Scientist: The target is a CdiI family contact-dependent growth inhibition immunity protein from Pseudomonadota: MMRRSSHTNYKLLETQIYEYKGSYFVLEMCQQGQVLLPQHGSEQLASEFCALSAKLDRDVGAEELGQATLKALNDFDTQAHSFDEYDIAGRNKVVSGWFGARGMGILEKNCRVVQVLRYLERGEIRVVPFDNHNRINWNGPMEEKAVSLSGNAGAFEVGRTVQSAFLSATYHPKREDPVS

The starting minibinder is: MKKRKLYLFRTIIVPRDQAETEFEEFIEDLKEKFKGNGIEVQPHIQEFPDDPDMILLQMHIKIYKD

Predicted starting complex, target first:
């Protein structure tokens, strides 16, 4: 008999794509190790940024953007952690360095974000723009603007959907540099 | 002095009727792990149109350290 305080379905792959200073940054994500967040009866760990998977010009075509997105989804949780759990400054420097940003605050203020999820058991890819403008709900998903695709969707369809989602995603209200 | 932020994420799929409990348990575990730090957690819920009994619970976390 299995006793659980919660039930989770963690057959889920994830990438987040940041648009910053005229480029798309497709991030490889991984599940957090035990040292950053407590495990409490769930088989799923929290996810975090693990590596930069691809950097693309913002005017890249849908096919190439979709290929990068699908690759990052398939690479979910394939990298080992490289951060010391207690070295937040070092982690932030590495992560912001992927973007060429001087710090995470600069990145946060000047980006738009689209999340892409792949539900393995459901055969679904979901593309979700983030609302970076509403600081009460900071950088949260805009579910009402999310688009679901077949899990068999090809690179062109995925890339076009990501491009469309960026039209809905918002910048931080204290954005310092115009991007478009 | 400006505190540095650690950005973390927790994403789980749970039955709708367990979402509050799961969130509360996660918050308590997080407070124990990062006792002494400032913690902000922003939960987000996404629904499945064809399975109303399940939700995606996403938690965006900021941990503030000196």
């Amino acid at each position: 008999m299995m006793r659980r305080s919660s039930h989770t379905n963690y057959k889920l792959l994830e990438t987040q794509i940041y648009e910053y200073k005229g480029s798309y940054f497709v991030l490889e994500m991984c599940q957090q190790g035990q040292v950053l967040l407590p495990q409490h009866g769930s088989e799923q760990l929290a996810s975090e940024f693990c590596a930069l998977s691809a950097k693309l010009d913002r005017d890249v075509g849908a096919e190439e953007l979709g290929q990068a997105t699908l690759k990052a989804l398939n690479d979910f949780d394939t990298q080992a952690h490289s951060f010391d759990e207690y070295d937040i400054a070092g982690r932030n420097k590495v992560v912001s360095g992927w973007f060429g940003a001087r710090g995470m605050g600069i990145l946060e203020k000047n980006c738009r974000v689209v999340q892409v999820l792949r539900y393995l058991e459901r055969g679904e890819i979901r593309v979700v723009p983030f609302d970076n403008h509403n600081r009460i709900n900071w950088n949260g998903p805009m579910e009402e603007k999310a688009v679901s695709l077949s899990g068999n969707a090809g690179a062109f369809e995925v890339g076009r959907t990501v491009q469309s989602a960026f039209l809905s995603a918002t910048y931080h209200p204290k954005r310092e540099d115009p991007v478009s | 002095m400006k505190k540095r932020k650690l950005y973390l994420f927790r994403t789980i799929i749970v039955p709708r009727d367990q979402a509050e409990t799961e969130f509360e348990e996660f918050i308590e575990d997080l407070k124990e792990k990062f006792k002494g730090n400032g913690i902000e957690v922003q939960p987000h819920i996404q629904e499945f149109p064809d399975d109303p009994d399940m939700i995606l619970l996403q938690m965006h976390i900021k941990i503030y350290k000196d």

Colleague: Every structure and binding outcome here comes from computation rather than measurement.

Scientist: Do the binder substitutions R10D, V14F and E47V do anything to binding at all?

Colleague: Yes, they're predicted to weaken it. They reverse a charge and add bulk on the first strand, and remove a loop's acidic group. Neither design has a reliable pose, so contacts can't explain the difference. The start remains the current lead.

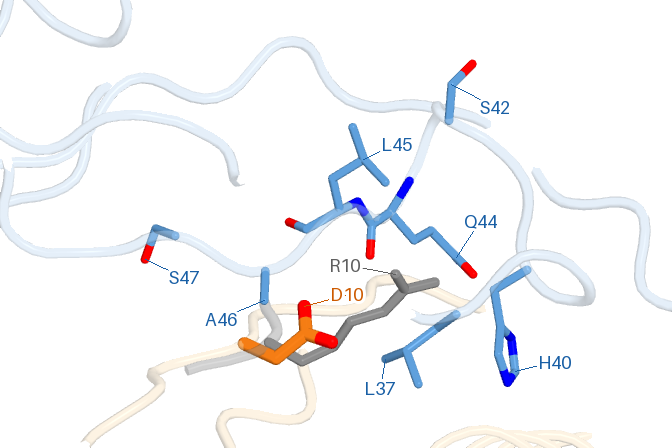
Binder R10D near target L45, A46 and S47, with the old side chain gray, the new one orange and target residues blue. Only one of the repeated predictions is pictured each time, with dashes for its possible hydrogen bonds; the text follows the consensus of the predictions, so the two can differ.

Scientist: Is it a worse binder after F34H and N37Y?

Colleague: No, it's predicted to bind better, and a credible pose appears. In a binder loop, H34 rests against target Y86 and Y37 against target I88. Rings plausibly suit these large hydrophobic neighbors, though I can't separate the two substitutions. Both carry forward.

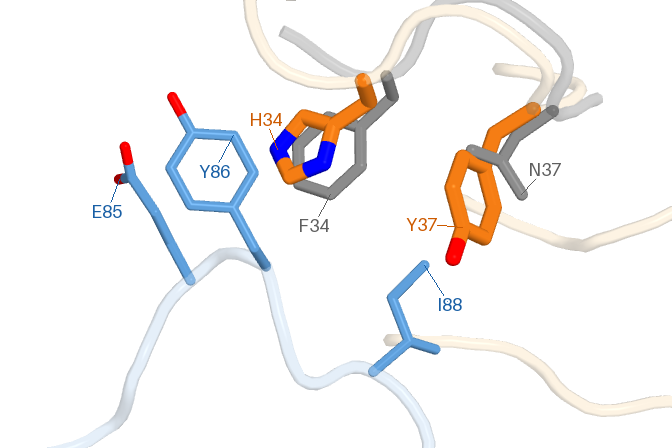
Binder F34H and N37Y near target E85, Y86 and I88, with the old binder laid onto the new pose.

Scientist: Is L6D with V41A and H44W an upgrade over the current lead?

Colleague: Yes, a predicted upgrade, and all three stay. On the first strand, binder position 6 keeps target I88 and trades R91 for N92. On the second, A41 only grazes target W138, as valine did. Binder W44 gives up histidine's hydrogen bond to the target W138 backbone and lies along the W138 to P141 loop, which a broader ring may cover better. Elsewhere, binder T11 gains a backbone hydrogen bond to target S47, while binder F9 and Q42 lose target F49 and N137, respectively.

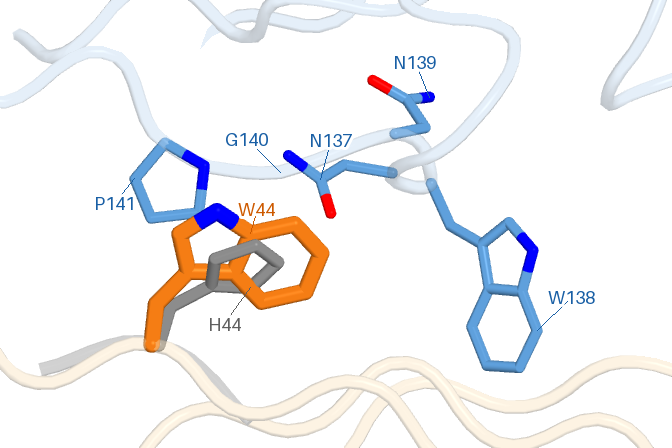
Binder H44W beside the target loop from N137 to P141.

Scientist: What consequence do P15L and F48L have for binding?

Colleague: Modelled binding becomes weaker, so neither stays. Binder L15 reaches target R4, where proline had no lasting contact. Loop residue L48 still meets target Y10 and Y119, but perhaps fits those rings less well than phenylalanine. Binder T11 also loses its backbone bond to target S47.

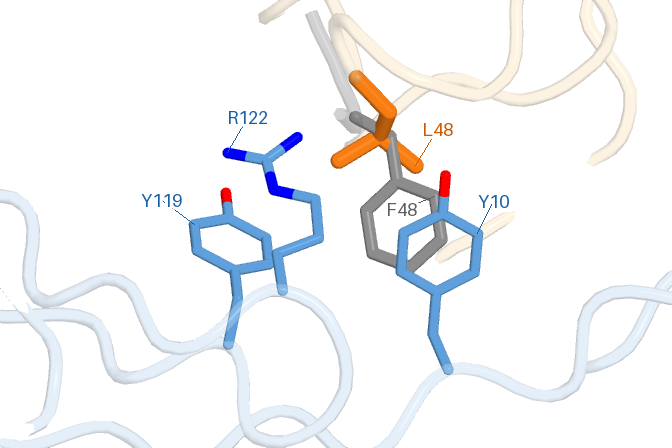
Binder F48L with target Y10, Y119 and R122.

Scientist: Would you keep the R10V, I13M, K62R mutant or drop it?

Colleague: Drop it; predicted binding suffers badly, and no dependable pose remains. In the current lead, binder R10 forms a salt bridge with target E48 and a hydrogen bond with Q32. Binder I13 touches target Y10, and K62, on the third strand, touches target W138. Disturbing any of these could be responsible.

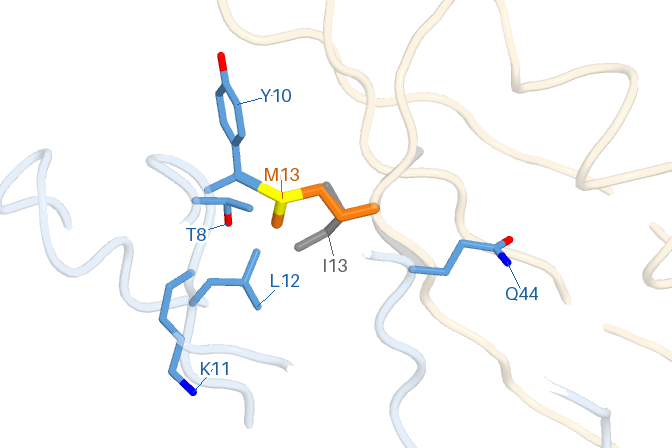
Binder I13M near target Y10, K11 and L12.

Scientist: Would I13G alone disrupt binding?

Colleague: Yes, predicted binding is severely disrupted, so isoleucine stays. Glycine removes the side chain that meets target Y10, and the pose becomes uncertain. It may also loosen the binder's first strand, since isoleucine favors strands and glycine is very flexible.

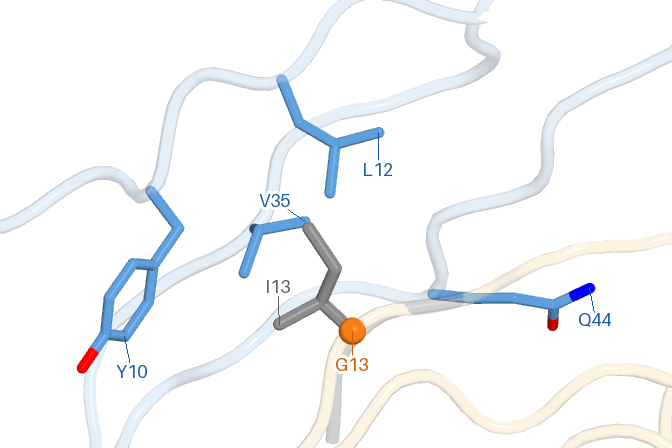
Binder I13G with target Y10, L12, V35 and Q44.

Scientist: Do I13N and Q46Y do anything to binding?

Colleague: Yes, they greatly weaken it in the prediction, and both are dropped. Binder Q46, on the second strand, lies against target P141 and E143, but the mutant can't be placed reliably. I suspect the loss of hydrophobic I13 beside target Y10, given the glycine result, although the bulky tyrosine may contribute.

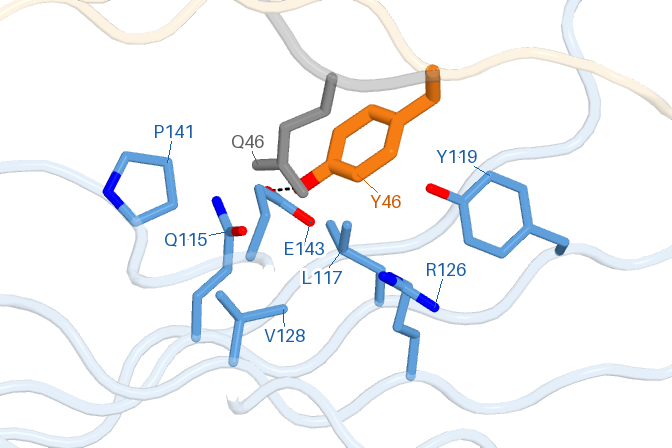
Binder Q46Y near target Y119, P141 and E143.

Scientist: Is the mutant with R10Y and K33F a worse binder than the current lead?

Colleague: Yes, it's expected to bind worse, so the lead stands. Tyrosine at binder position 10 keeps target A46 but loses arginine's salt bridge to E48 and hydrogen bond to Q32. On the binder's helix, F33 keeps target Y86 and adds L36. The lost polar pairing may outweigh both that packing and the removal of a positive charge near target R91.

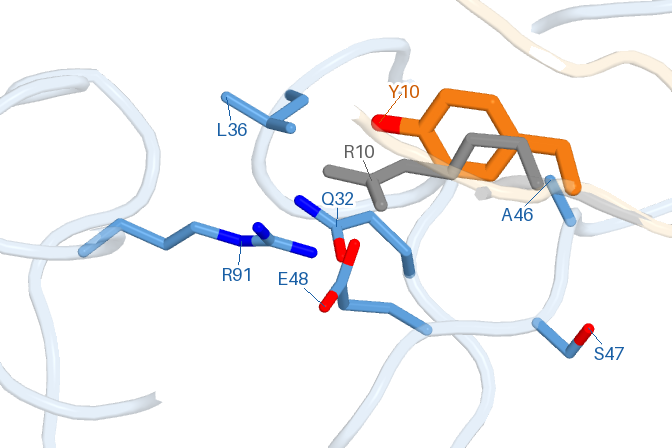
Binder R10Y with target Q32, A46, E48 and R91.

Scientist: Is L8Q an upgrade?

Colleague: Yes, a large predicted upgrade, and it becomes the current lead. On the first strand, both side chains lie against target R91, and a polar amide may suit that charged neighbor better. Farther away, binder E28 gains contact with target L37 and a hydrogen bond to H40, and binder D50 no longer holds its charge close to target E121. The benefit may therefore be partly indirect.

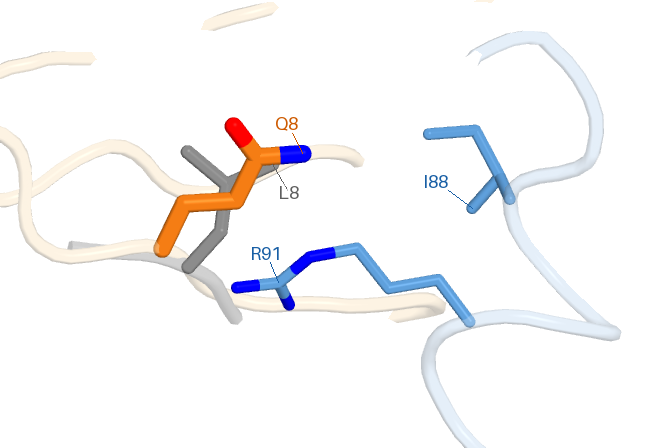
Binder L8Q beside target I88 and R91.

Scientist: What do R4F and Q42K do to binding?

Colleague: Computed binding becomes weaker, so this mutant is set aside. On the first strand, F4 reaches target M104 and G105, where arginine had no stable partner. Binder K42 touches target W138, as glutamine did. But the pose moves, and although binder D50 gains a salt bridge to target R122, the binder's helix loses contacts with target Q44, H40 and A46, which may be the cost.

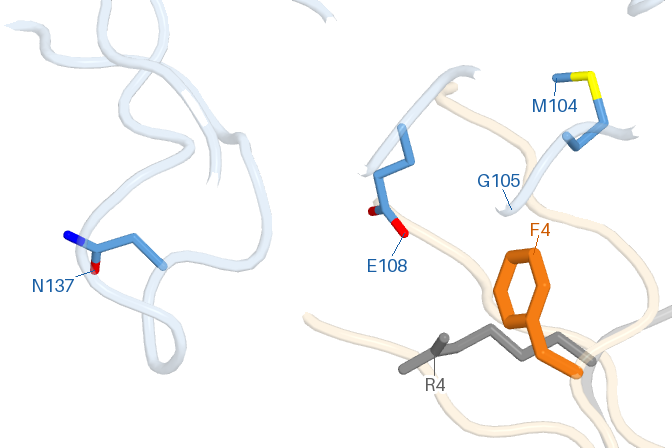
Binder R4F near target M104, G105 and E108.

Scientist: Would you keep or drop L30I with E40R?

Colleague: Drop it; modelled binding suffers greatly. Binder helix position 30 loses its faint touch on target Q34, while second-strand position 40 stays against target W138. The binder repositions, gaining contacts with target R122 but separating its Q8, E22 and F26 from target R91, Q44 and A46. Isoleucine's branching may unsettle the helix, but the charge reversal could matter too.

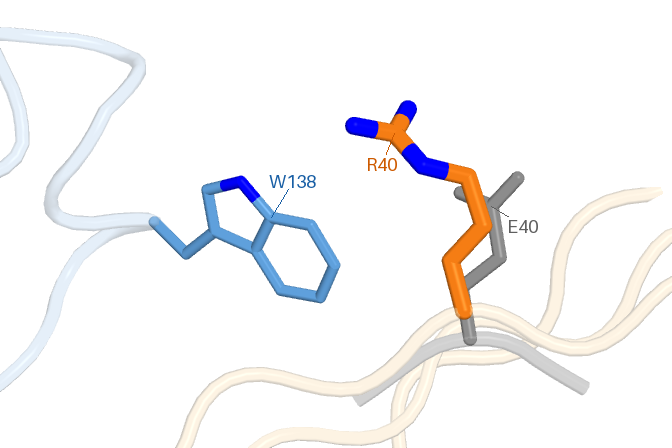
Binder E40R beside target W138.

Scientist: Would Q8N and D50E disrupt binding?

Colleague: Yes, they're predicted to impair it, so neither is kept. The shorter N8 still touches target R91. In the binder loop, E50 retains the hydrogen bonds to the backbone of target E121 and R122, but brings its negative charge near E121. That repulsion may hurt, as may losing binder E22's hydrogen bond to target Q44.

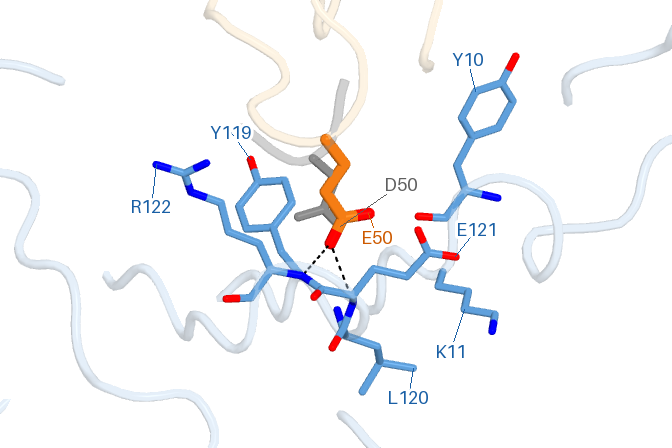
Binder D50E with target Y119, E121 and R122.

Scientist: Does K5V do anything at all?

Colleague: Yes, it weakens predicted binding, so lysine stays. Valine preserves this first-strand position's backbone hydrogen bond to target N92 and adds contact with I88. Yet the binder's helix again loses contacts with target Q44, H40 and A46 while binder D50 pairs with target R122. That looks like a poor trade, though the local contacts don't show why it happens.

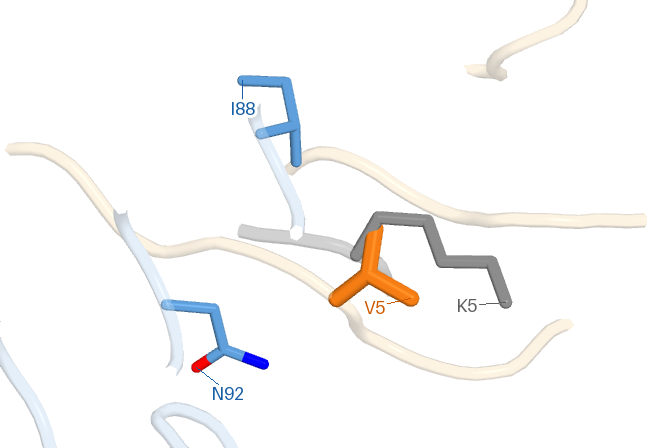
Binder K5V with target I88 and N92.

Scientist: Is the binder worse after R4F, E40R and I63F together?

Colleague: No, it's predicted to bind better, and this becomes the current lead. Binder F4 again picks up target M104 and G105, and R40 lies against target W138, as glutamate did. On the third strand, F63 offers target I88 a larger hydrophobic face than isoleucine. It's tempting to credit I63F, since the other two appear in weaker mutants, but they have different partners there and none is tested alone.

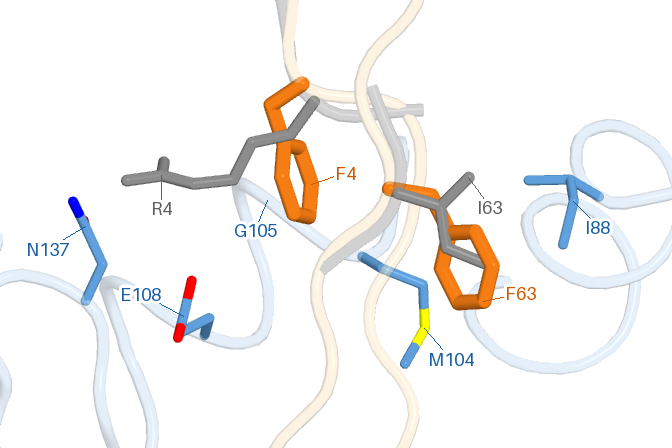
Binder R4F and I63F with target I88, M104 and G105.

Scientist: Is F9Y with W44L an upgrade?

Colleague: No, it's a steep predicted downgrade, and both are dropped. Binder Y9 keeps target F130 but exchanges P141 for Q16 and F49, perhaps to accommodate its hydroxyl. Binder L44 still meets target G140 and P141, with a smaller side chain. New hydrogen bonds form elsewhere, but binder Y7 loses its bond to target Y18, and binder D50 its bond to the target E121 backbone. Either substitution could be responsible.

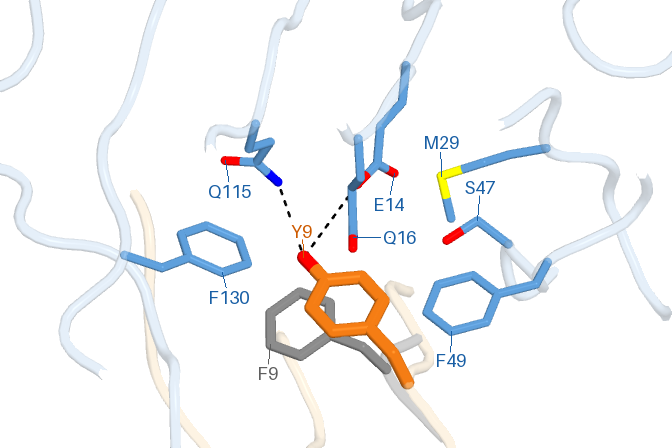
Binder F9Y with target Q16, F49 and F130.

Scientist: Which design comes out best overall?

Colleague: The one carrying R4F, L6D, L8Q, F34H, N37Y, E40R, V41A, H44W and I63F. It has a confidently modelled interface and is predicted to bind far better than the start: MKKFKDYQFRTIIVPRDQAETEFEEFIEDLKEKHKGYGIRAQPWIQEFPDDPDMILLQMHIKFYKD

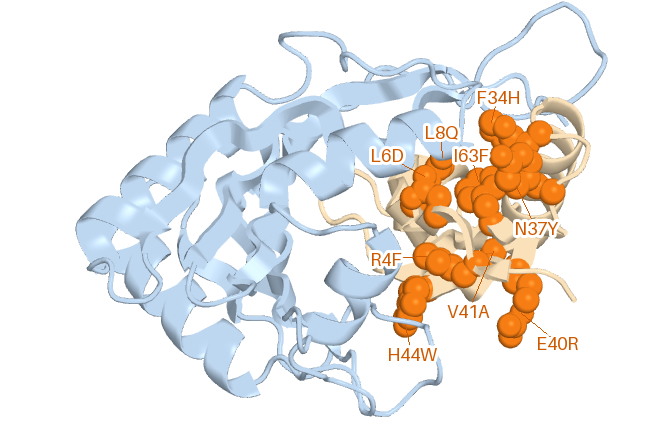
The whole final complex, with the target pale blue, the binder pale orange and side chains that differ from the start as orange spheres.

Scientist: What does this target want from a binder?

Colleague: The predictions favor a first strand whose backbone hydrogen-bonds to target S47, R91 and N92. Single substitutions support isoleucine at binder position 13 against target Y10, glutamine over leucine at 8 beside target R91, and lysine over valine at 5.

Combined substitutions suggest, less firmly, binder R10 facing target Q32 and E48, and binder D6 near target R91. They also point to rings on the binder: F4 on target M104, F9 and W44 around target P141, F48 against target Y10 and Y119, and H34, Y37 and F63 around target Y86 and I88.

The predictions disfavor replacing binder I13 or R10, extending an acid toward target E121, and gaining local contacts at the expense of the binder helix's hold on target Q44 and A46.